The target was a bacterial YCII-related domain-containing protein.

Target sequence: MSNYAFAYYGEPKFESPEEGAKYHAKWKAWVGGLGDALVNPGTPLGKPKTVSSGGVSDDGGSNRLTGFSIVKADSMDAALDMAKGCPHLEHGTVDVAEVMEMGV

Starting binder sequence: SPLALFGEFYEYYSKGDLEEAKKVYKKIAEAPIDELDFVQFYAPAGPGVGEDKEEYRKRLRKMKKEFPDSPFFQRQLPFLERRLQ

The two are predicted to dock like this:
Amino acid sequence: MSNYAFAYYGEPKFESPEEGAKYHAKWKAWVGGLGDALVNPGTPLGKPKTVSSGGVSDDGGSNRLTGFSIVKADSMDAALDMAKGCPHLEHGTVDVAEVMEMGV
Amino acid sequence: SPLALFGEFYEYYSKGDLEEAKKVYKKIAEAPIDELDFVQFYAPAGPGVGEDKEEYRKRLRKMKKEFPDSPFFQRQLPFLERRLQ
């Protein structure tokens, strides 16, 4: 059993309060279903900036980092199955990566 | 209801209407939300609309009193407390 990072890309957009409420309910159900597997619920992130050797810029790309979570799962396949249920997929993508254990 | 307030918040916030989103956020601060709503939605939304750390601290104290036996909430407390440091 390992920790997996979920990185959320894409910013949800809603045209009505009803859309927002349905999205909230889906997220709440998904998080509830993860239960103890949700190691770190993470936090929504503010608008990111990109740092490169050329300096600091606003991300000019269409796909922005908007949040993260840490889950525990028995395998990458299990973590991917968890991510496939995420309501965020209606608005963007979820990258899944194993958190590697490193020595001191 | 708390669900309707979250819906209003998300619609305003996604459209960039941060002034209206903040008004709704303040209504949510007084609403009867559960620990999932607090951890996953209320607490993360604050920075985006200029949350006051003291208001966050006060609400967190209320949540601690209301959900003392929630395993989910107790596991999340270290992350929630970190915002006050």

All structures and binding outcomes described here were computed predictions, not measurements.

## Variant 1: p.Phe41Ile

Phe41, in binder helix 3, rested against target His24, Trp27 and Lys28. Isoleucine here was predicted to weaken binding greatly, and the starting design remained the parent sequence. The variant could not be placed reliably on the target, perhaps because a smaller, branched side chain cannot cover the same surface as a ring.

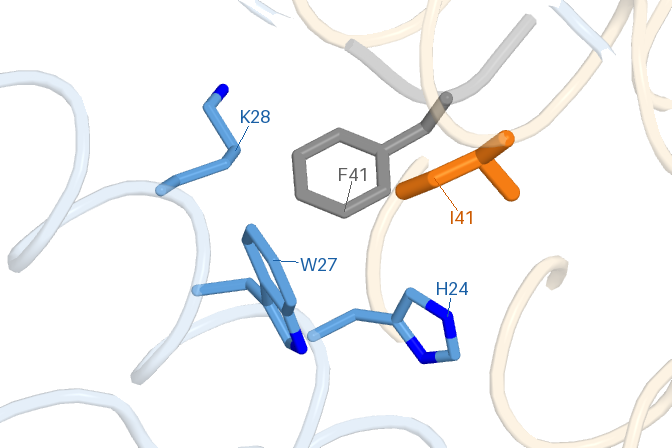
The p.Phe41Ile replacement, with the old side chain in gray, the new one in orange, and target His24, Trp27 and Lys28 in blue. The close-ups each come from a single predicted structure, whose polar contacts are dashed; the text counts only contacts that most of the models share.

## Variant 2: p.Glu8Leu and p.Gln76Leu

Glu8 in binder helix 1 touched target Pro17, while Gln76 in helix 5 touched target Pro41. Replacing both with leucine was predicted to be very harmful. No dependable bound structure emerged, and the effects of losing the two polar side chains could not be separated.

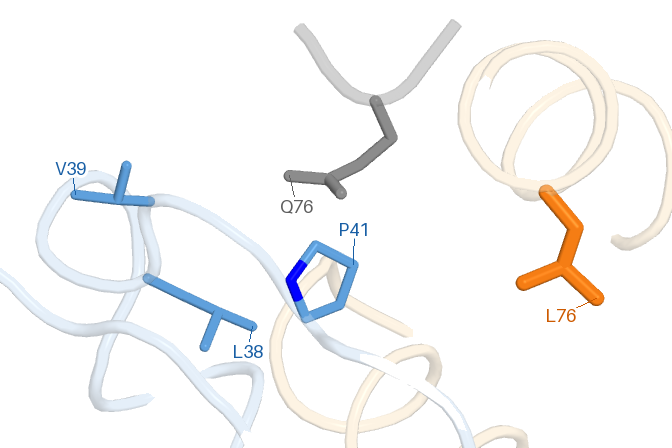
The p.Gln76Leu replacement, overlaid on the parent's pose, near target Leu38, Val39 and Pro41.

## Variant 3: p.Phe41Thr

Small, polar threonine replaced the binder ring that lay against target His24, Trp27 and Lys28. This was predicted to be severely damaging. The binder's placement became uncertain, as with isoleucine, suggesting that this patch needed a broad nonpolar partner.

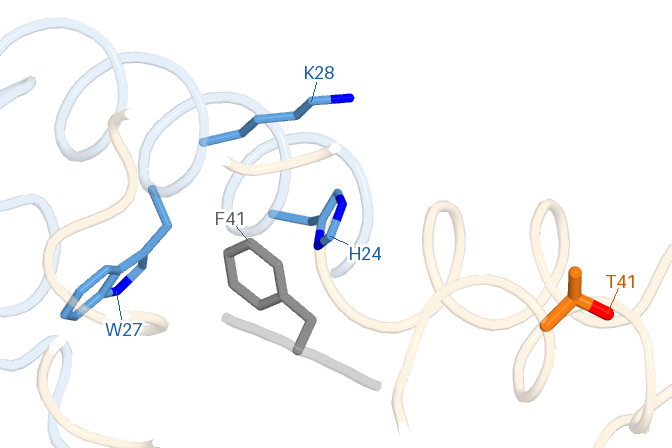
Target His24, Trp27 and Lys28 around p.Phe41Thr, overlaid on the parent's pose.

## Variant 4: p.Phe6His and p.Phe41Asn

Binder Phe6, in helix 1, shared target His24 with Phe41, which also reached target Trp27 and Lys28. Together the replacements were predicted to weaken binding sharply. There was no trustworthy complex to inspect. Making both positions polar probably cost hydrophobic packing, though the share of each was unknown.

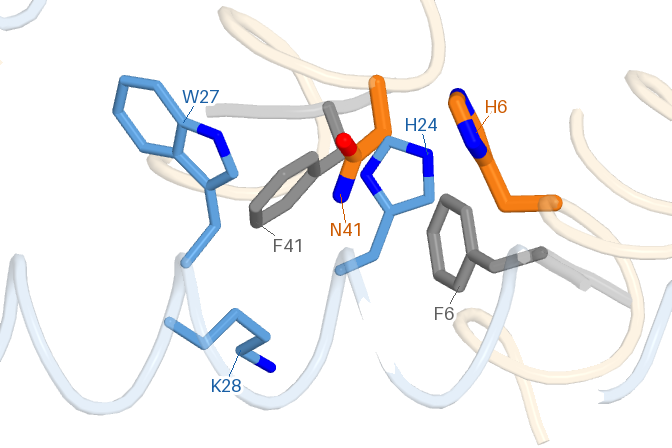
The p.Phe6His and p.Phe41Asn replacements beside target His24, Trp27 and Lys28.

## Variant 5: p.Pro44Arg

Pro44 of binder helix 3 only grazed the target's own Pro44. Arginine was predicted to strengthen binding, and this variant became the parent sequence. Arg44 reached target Tyr8 and Trp27 and hydrogen-bonded to the backbone of target Phe68.

Elsewhere, binder Leu36, Gln40 and Phe72 gained contacts with target Gly32, Trp27 and Val31, respectively, while binder Leu3 and Phe41 lost touch with target His24. The benefit may have come from the longer side chain's reach or from this wider adjustment.

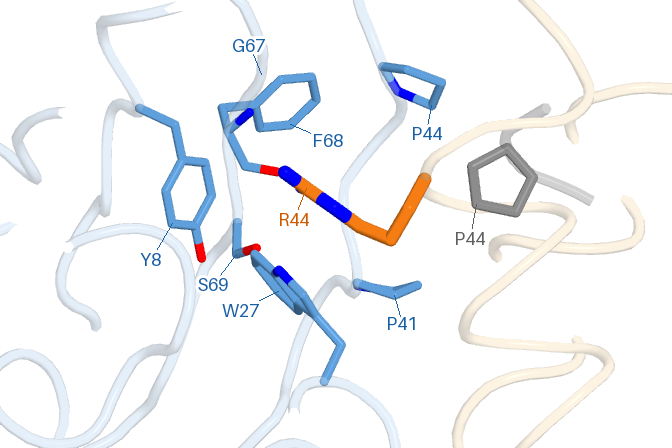
The p.Pro44Arg replacement near target Tyr8, Trp27, Pro44 and Phe68, with the old binder overlaid on the new pose.

## Variant 6: p.Phe6Val

The ring of binder Phe6 leaned on target His24. Exchanging it for valine was predicted to be highly damaging. Val6 still touched His24, but binder Tyr10 lost its hydrogen bond to that histidine, and binder Leu36 and Arg44 parted from target Gly32 and Trp27, respectively. Binder Gln40 regained target Val31, and Phe41 regained His24. The ring may therefore have helped set how the whole binder sat.

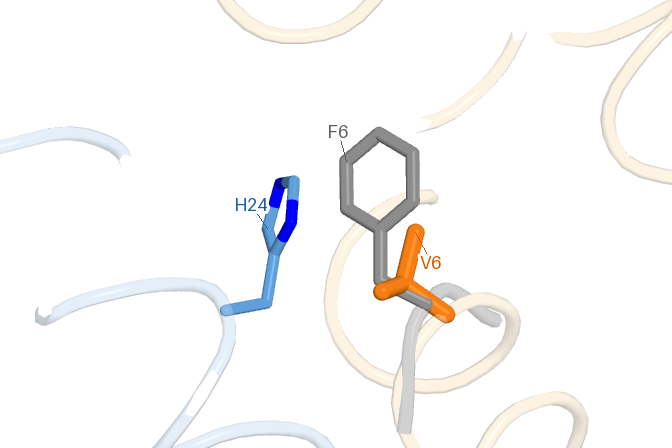
Target His24 beside p.Phe6Val.

## Variant 7: p.Gly7Glu

Gly7, in binder helix 1, made only faint contact with target Pro17, Gly20 and Ala21. Glutamate was predicted to weaken binding drastically. No credible bound arrangement was found. Glycine has no side chain, which probably let the binder and target helices approach closely.

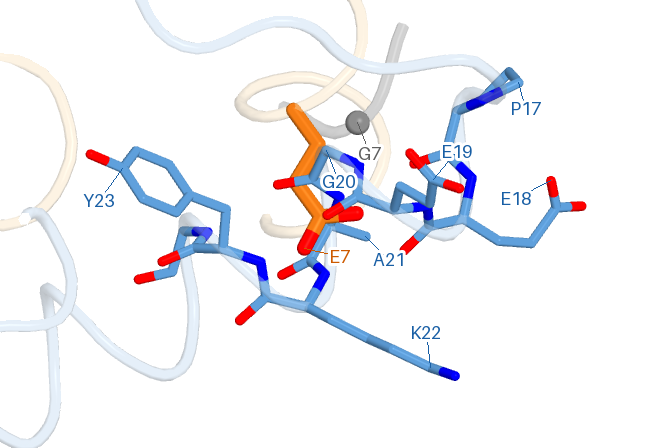
The p.Gly7Glu replacement, overlaid on the parent's pose, facing target Pro17, Gly20 and Ala21.

## Variant 8: p.Ser14Gln

Ser14 of binder helix 1 touched Lys13 and Phe14 in a target loop and hydrogen-bonded to the backbone of the latter. Glutamine was predicted to be very harmful. Its contacts could not be assigned, but it was plausibly too long to make serine's close-range bond.

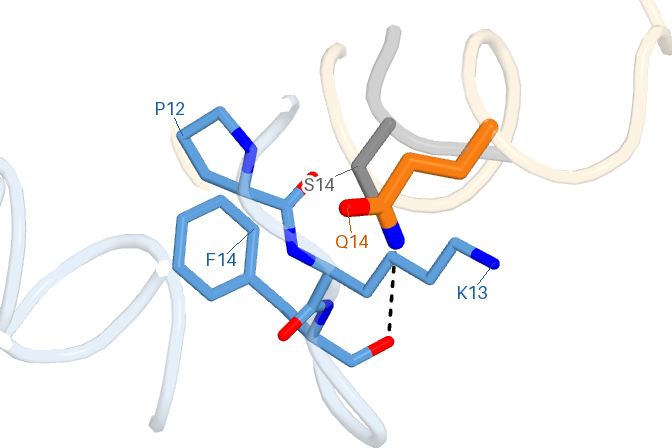
Target Pro12, Lys13 and Phe14 around p.Ser14Gln.

## Variant 9: p.Phe6Leu

Leucine took the place of binder Phe6, a neighbor of target His24. The replacement was predicted to weaken binding greatly. It left the binding geometry unresolved. Taken with valine, this suggested that hydrophobicity alone was insufficient and that the ring's size or flatness mattered.

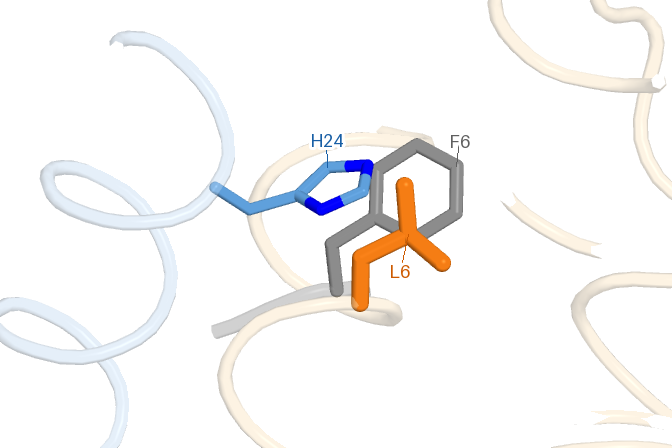
The p.Phe6Leu replacement next to target His24.

## Variant 10: p.Gly7Tyr

Tyrosine was introduced where binder Gly7 brushed target Pro17, Gly20 and Ala21. It was predicted to be severely damaging. The binder found no reliable position. Since acidic and aromatic side chains fared alike, lack of room was the likeliest cause.

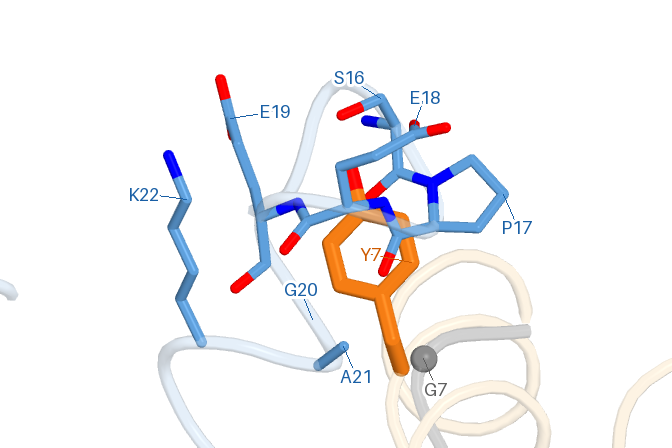
Target Pro17, Gly20 and Ala21 opposite p.Gly7Tyr, overlaid on the parent's pose.

## Variant 11: p.Tyr10Ile

Tyr10, in binder helix 1, lay against target Phe14, Gly20 and His24 and hydrogen-bonded to the histidine. Isoleucine was predicted to weaken binding sharply. The modelled complex was too uncertain to interpret. One possibility was that isoleucine, which branches next to the backbone, fitted poorly so near the target helix.

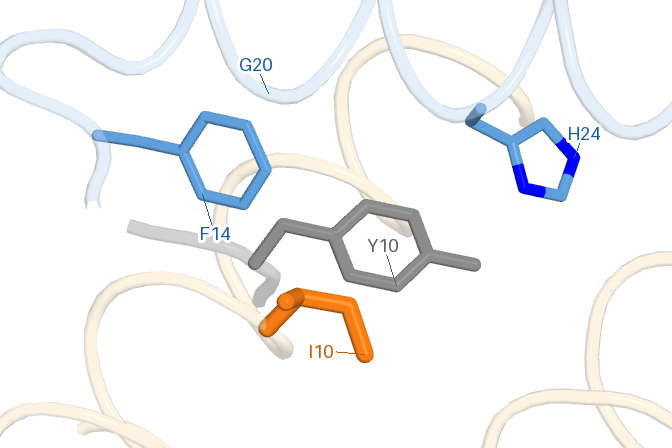
The p.Tyr10Ile replacement, overlaid on the parent's pose, with target Phe14, Gly20 and His24.

## Variant 12: p.Leu3Phe

Early in binder helix 1, Leu3 touched target Ala21. Phenylalanine was predicted to be harmful. The ring kept the same partner and found no other, so the contacts did not explain the decline.

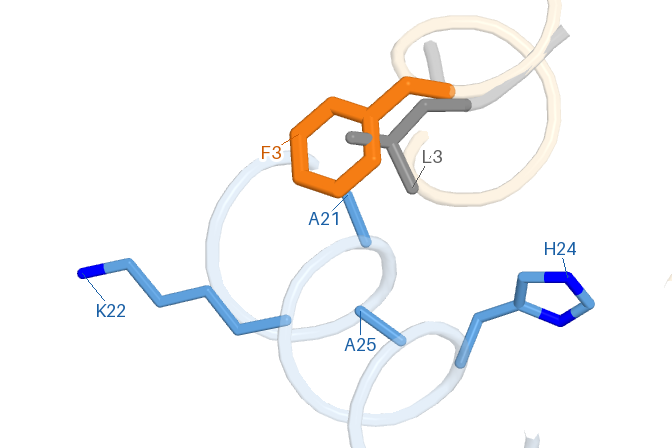
Target Ala21, Lys22, His24 and Ala25 near p.Leu3Phe.

## Variant 13: p.Glu11Asp

Glu11 of binder helix 1 ran along target Phe14, Glu15, Ser16 and Pro17. Shortening it to aspartate was predicted to be harmless, with no clear gain, so the parent sequence was kept. Asp11 reached only Ser16 and Pro17, implying that glutamate's other contacts contributed little.

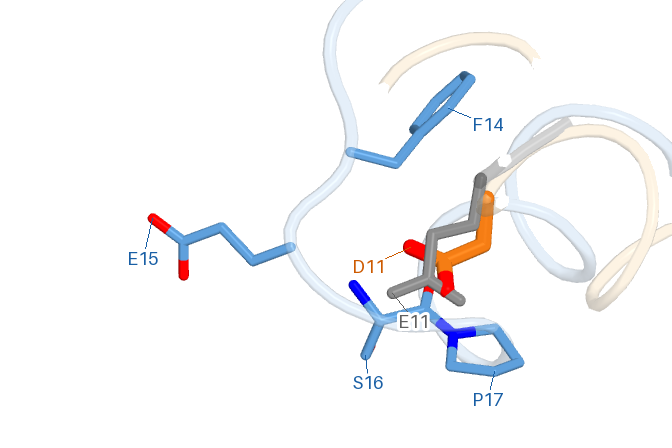
The p.Glu11Asp replacement alongside target Phe14, Glu15, Ser16 and Pro17.

## Variant 14: p.Arg44Lys

Binder Arg44 contacted target Tyr8 and Trp27 and hydrogen-bonded to the target's Phe68 backbone. Lysine was predicted to be tolerated, leaving binding about the same, and was not carried forward. It merely skimmed target Trp27 and Pro44, so arginine's particular contacts appeared dispensable.

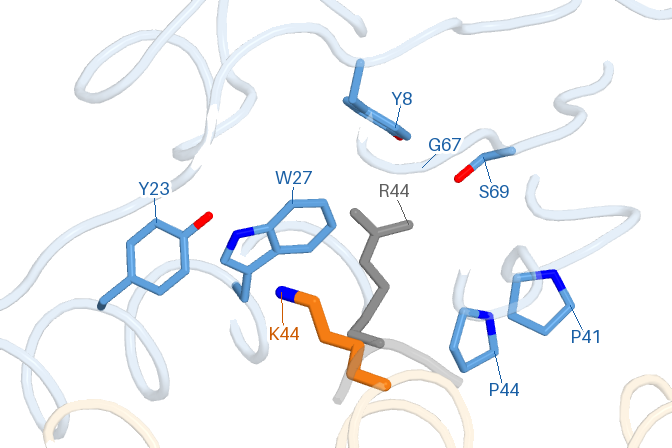
Target Tyr8, Trp27 and Pro44 around p.Arg44Lys.

## Variant 15: p.Tyr10Gln and p.Asp34Asn

Binder Tyr10 engaged target Phe14, Gly20 and His24, while Asp34, in a binder loop, formed a salt bridge with target Lys28. The pair of replacements was predicted to be highly damaging. No convincing complex resulted. A poorly fitting glutamine, the lost negative charge, or both could have been responsible.

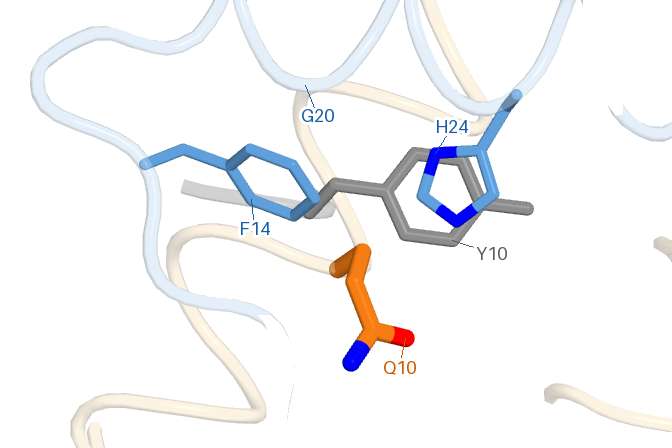
The p.Tyr10Gln replacement facing target Phe14, Gly20 and His24.

## Variant 16: p.Glu11Tyr

Tyrosine replaced binder Glu11, which spanned the target from Phe14 to Pro17. This was predicted to be advantageous, and the variant, still carrying Arg44, became the parent sequence. Tyr11 touched the same residues, so new partners did not account for the gain. Its ring may have covered the loop and proline more snugly, or removing a negative charge near target Glu15 may have helped.

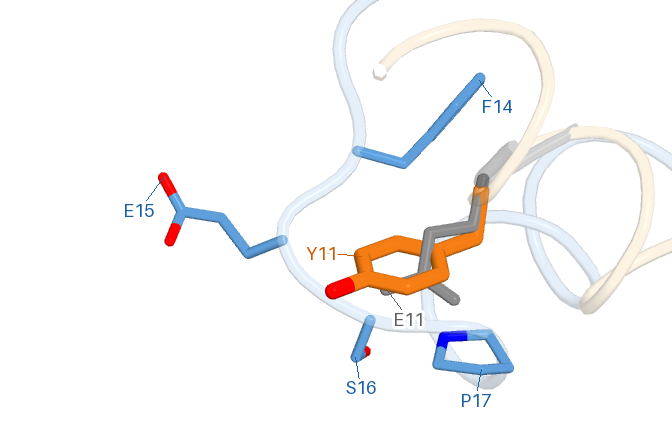
Target Phe14, Glu15, Ser16 and Pro17 beside p.Glu11Tyr.

## Variant 17: p.Tyr10Ala

Alanine removed the binder ring that met target Phe14, Gly20 and His24. The replacement was predicted to leave binding essentially unchanged, and the parent sequence retained Tyr10. Ala10 still touched Phe14 and Gly20 but lost His24, including the hydrogen bond. The earlier isoleucine result thus probably reflected an awkward shape more than a missing ring or bond.

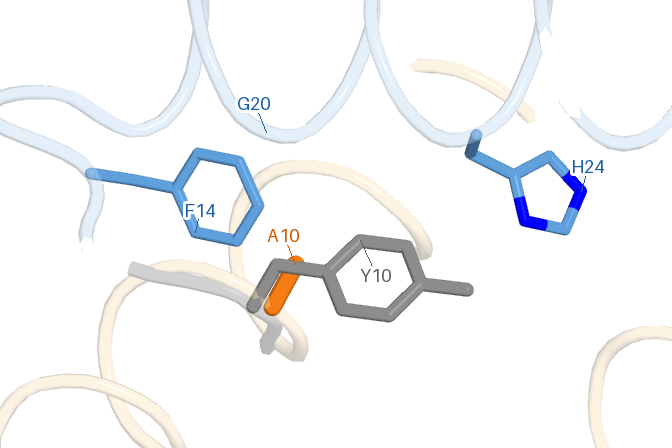
The p.Tyr10Ala replacement with target Phe14, Gly20 and His24.

## Variant 18: p.Arg44Pro and p.Gly48Leu

In the current parent's structure, binder Arg44 hydrogen-bonded to the backbone of target Pro41 and touched target Pro44. Gly48, further along binder helix 3, had no consistent target contact. The two replacements together were predicted to be helpful, and both were kept.

The restored proline met target Gly42 and Pro44, and Leu48 also settled against target Pro44. Binder Leu3 gained target His24 and Ala25, and binder Leu36 traded target Gly32 for Val31. Binder Phe72 and Phe79 lost target Val31 and Asn40, respectively. Better nonpolar coverage of the target loop was a plausible explanation, but neither replacement was tested alone in this parent.

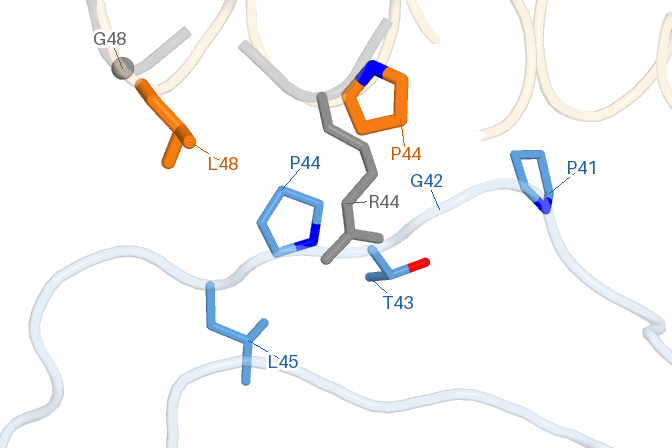
The p.Arg44Pro and p.Gly48Leu replacements along target Pro41, Gly42, Thr43, Pro44 and Leu45.

## Final design

Variant 18 ranked best overall and was predicted to bind far more strongly than the starting design, with a confidently modelled interface. It differed from the start only by p.Glu11Tyr and p.Gly48Leu.

Final binder sequence: SPLALFGEFYYYYSKGDLEEAKKVYKKIAEAPIDELDFVQFYAPAGPLVGEDKEEYRKRLRKMKKEFPDSPFFQRQLPFLERRLQ

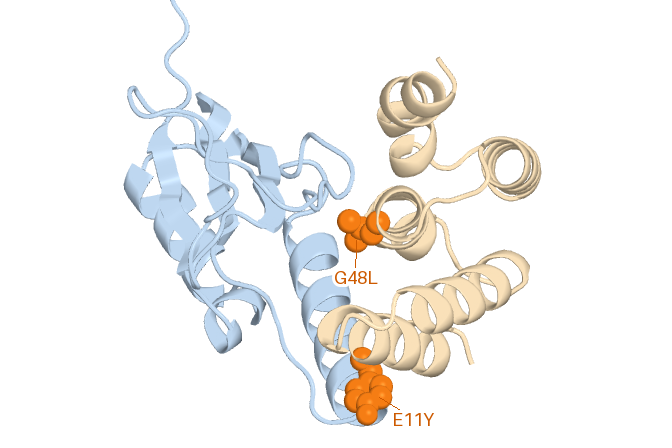
The final complex, with the target in pale blue, the binder in pale orange, and side chains that differ from the start as orange spheres.

## What the predictions favored

The predictions favored phenylalanine at binder positions 6 and 41, against the target helix bearing His24, Trp27 and Lys28. They also favored glycine at binder position 7 and, along the neighboring target loop, tyrosine at 11 and a small hydrogen-bonding serine at 14. Binder position 10 accepted tyrosine or alanine, and proline at 44 combined with leucine at 48 suited the surface around target Pro44.

In the final model, binder Asp34 and Asp37 formed salt bridges with target Lys28, while binder Val39, Gln40 and Gln76 hydrogen-bonded to the backbone of the target loop from Val39 to Gly42. None of these was replaced alone, so their individual importance remained unknown.

The changes to avoid, according to the predictions, were smaller aliphatic or polar residues in place of the two phenylalanines, added bulk at positions 3, 7 or 14, and isoleucine at position 10.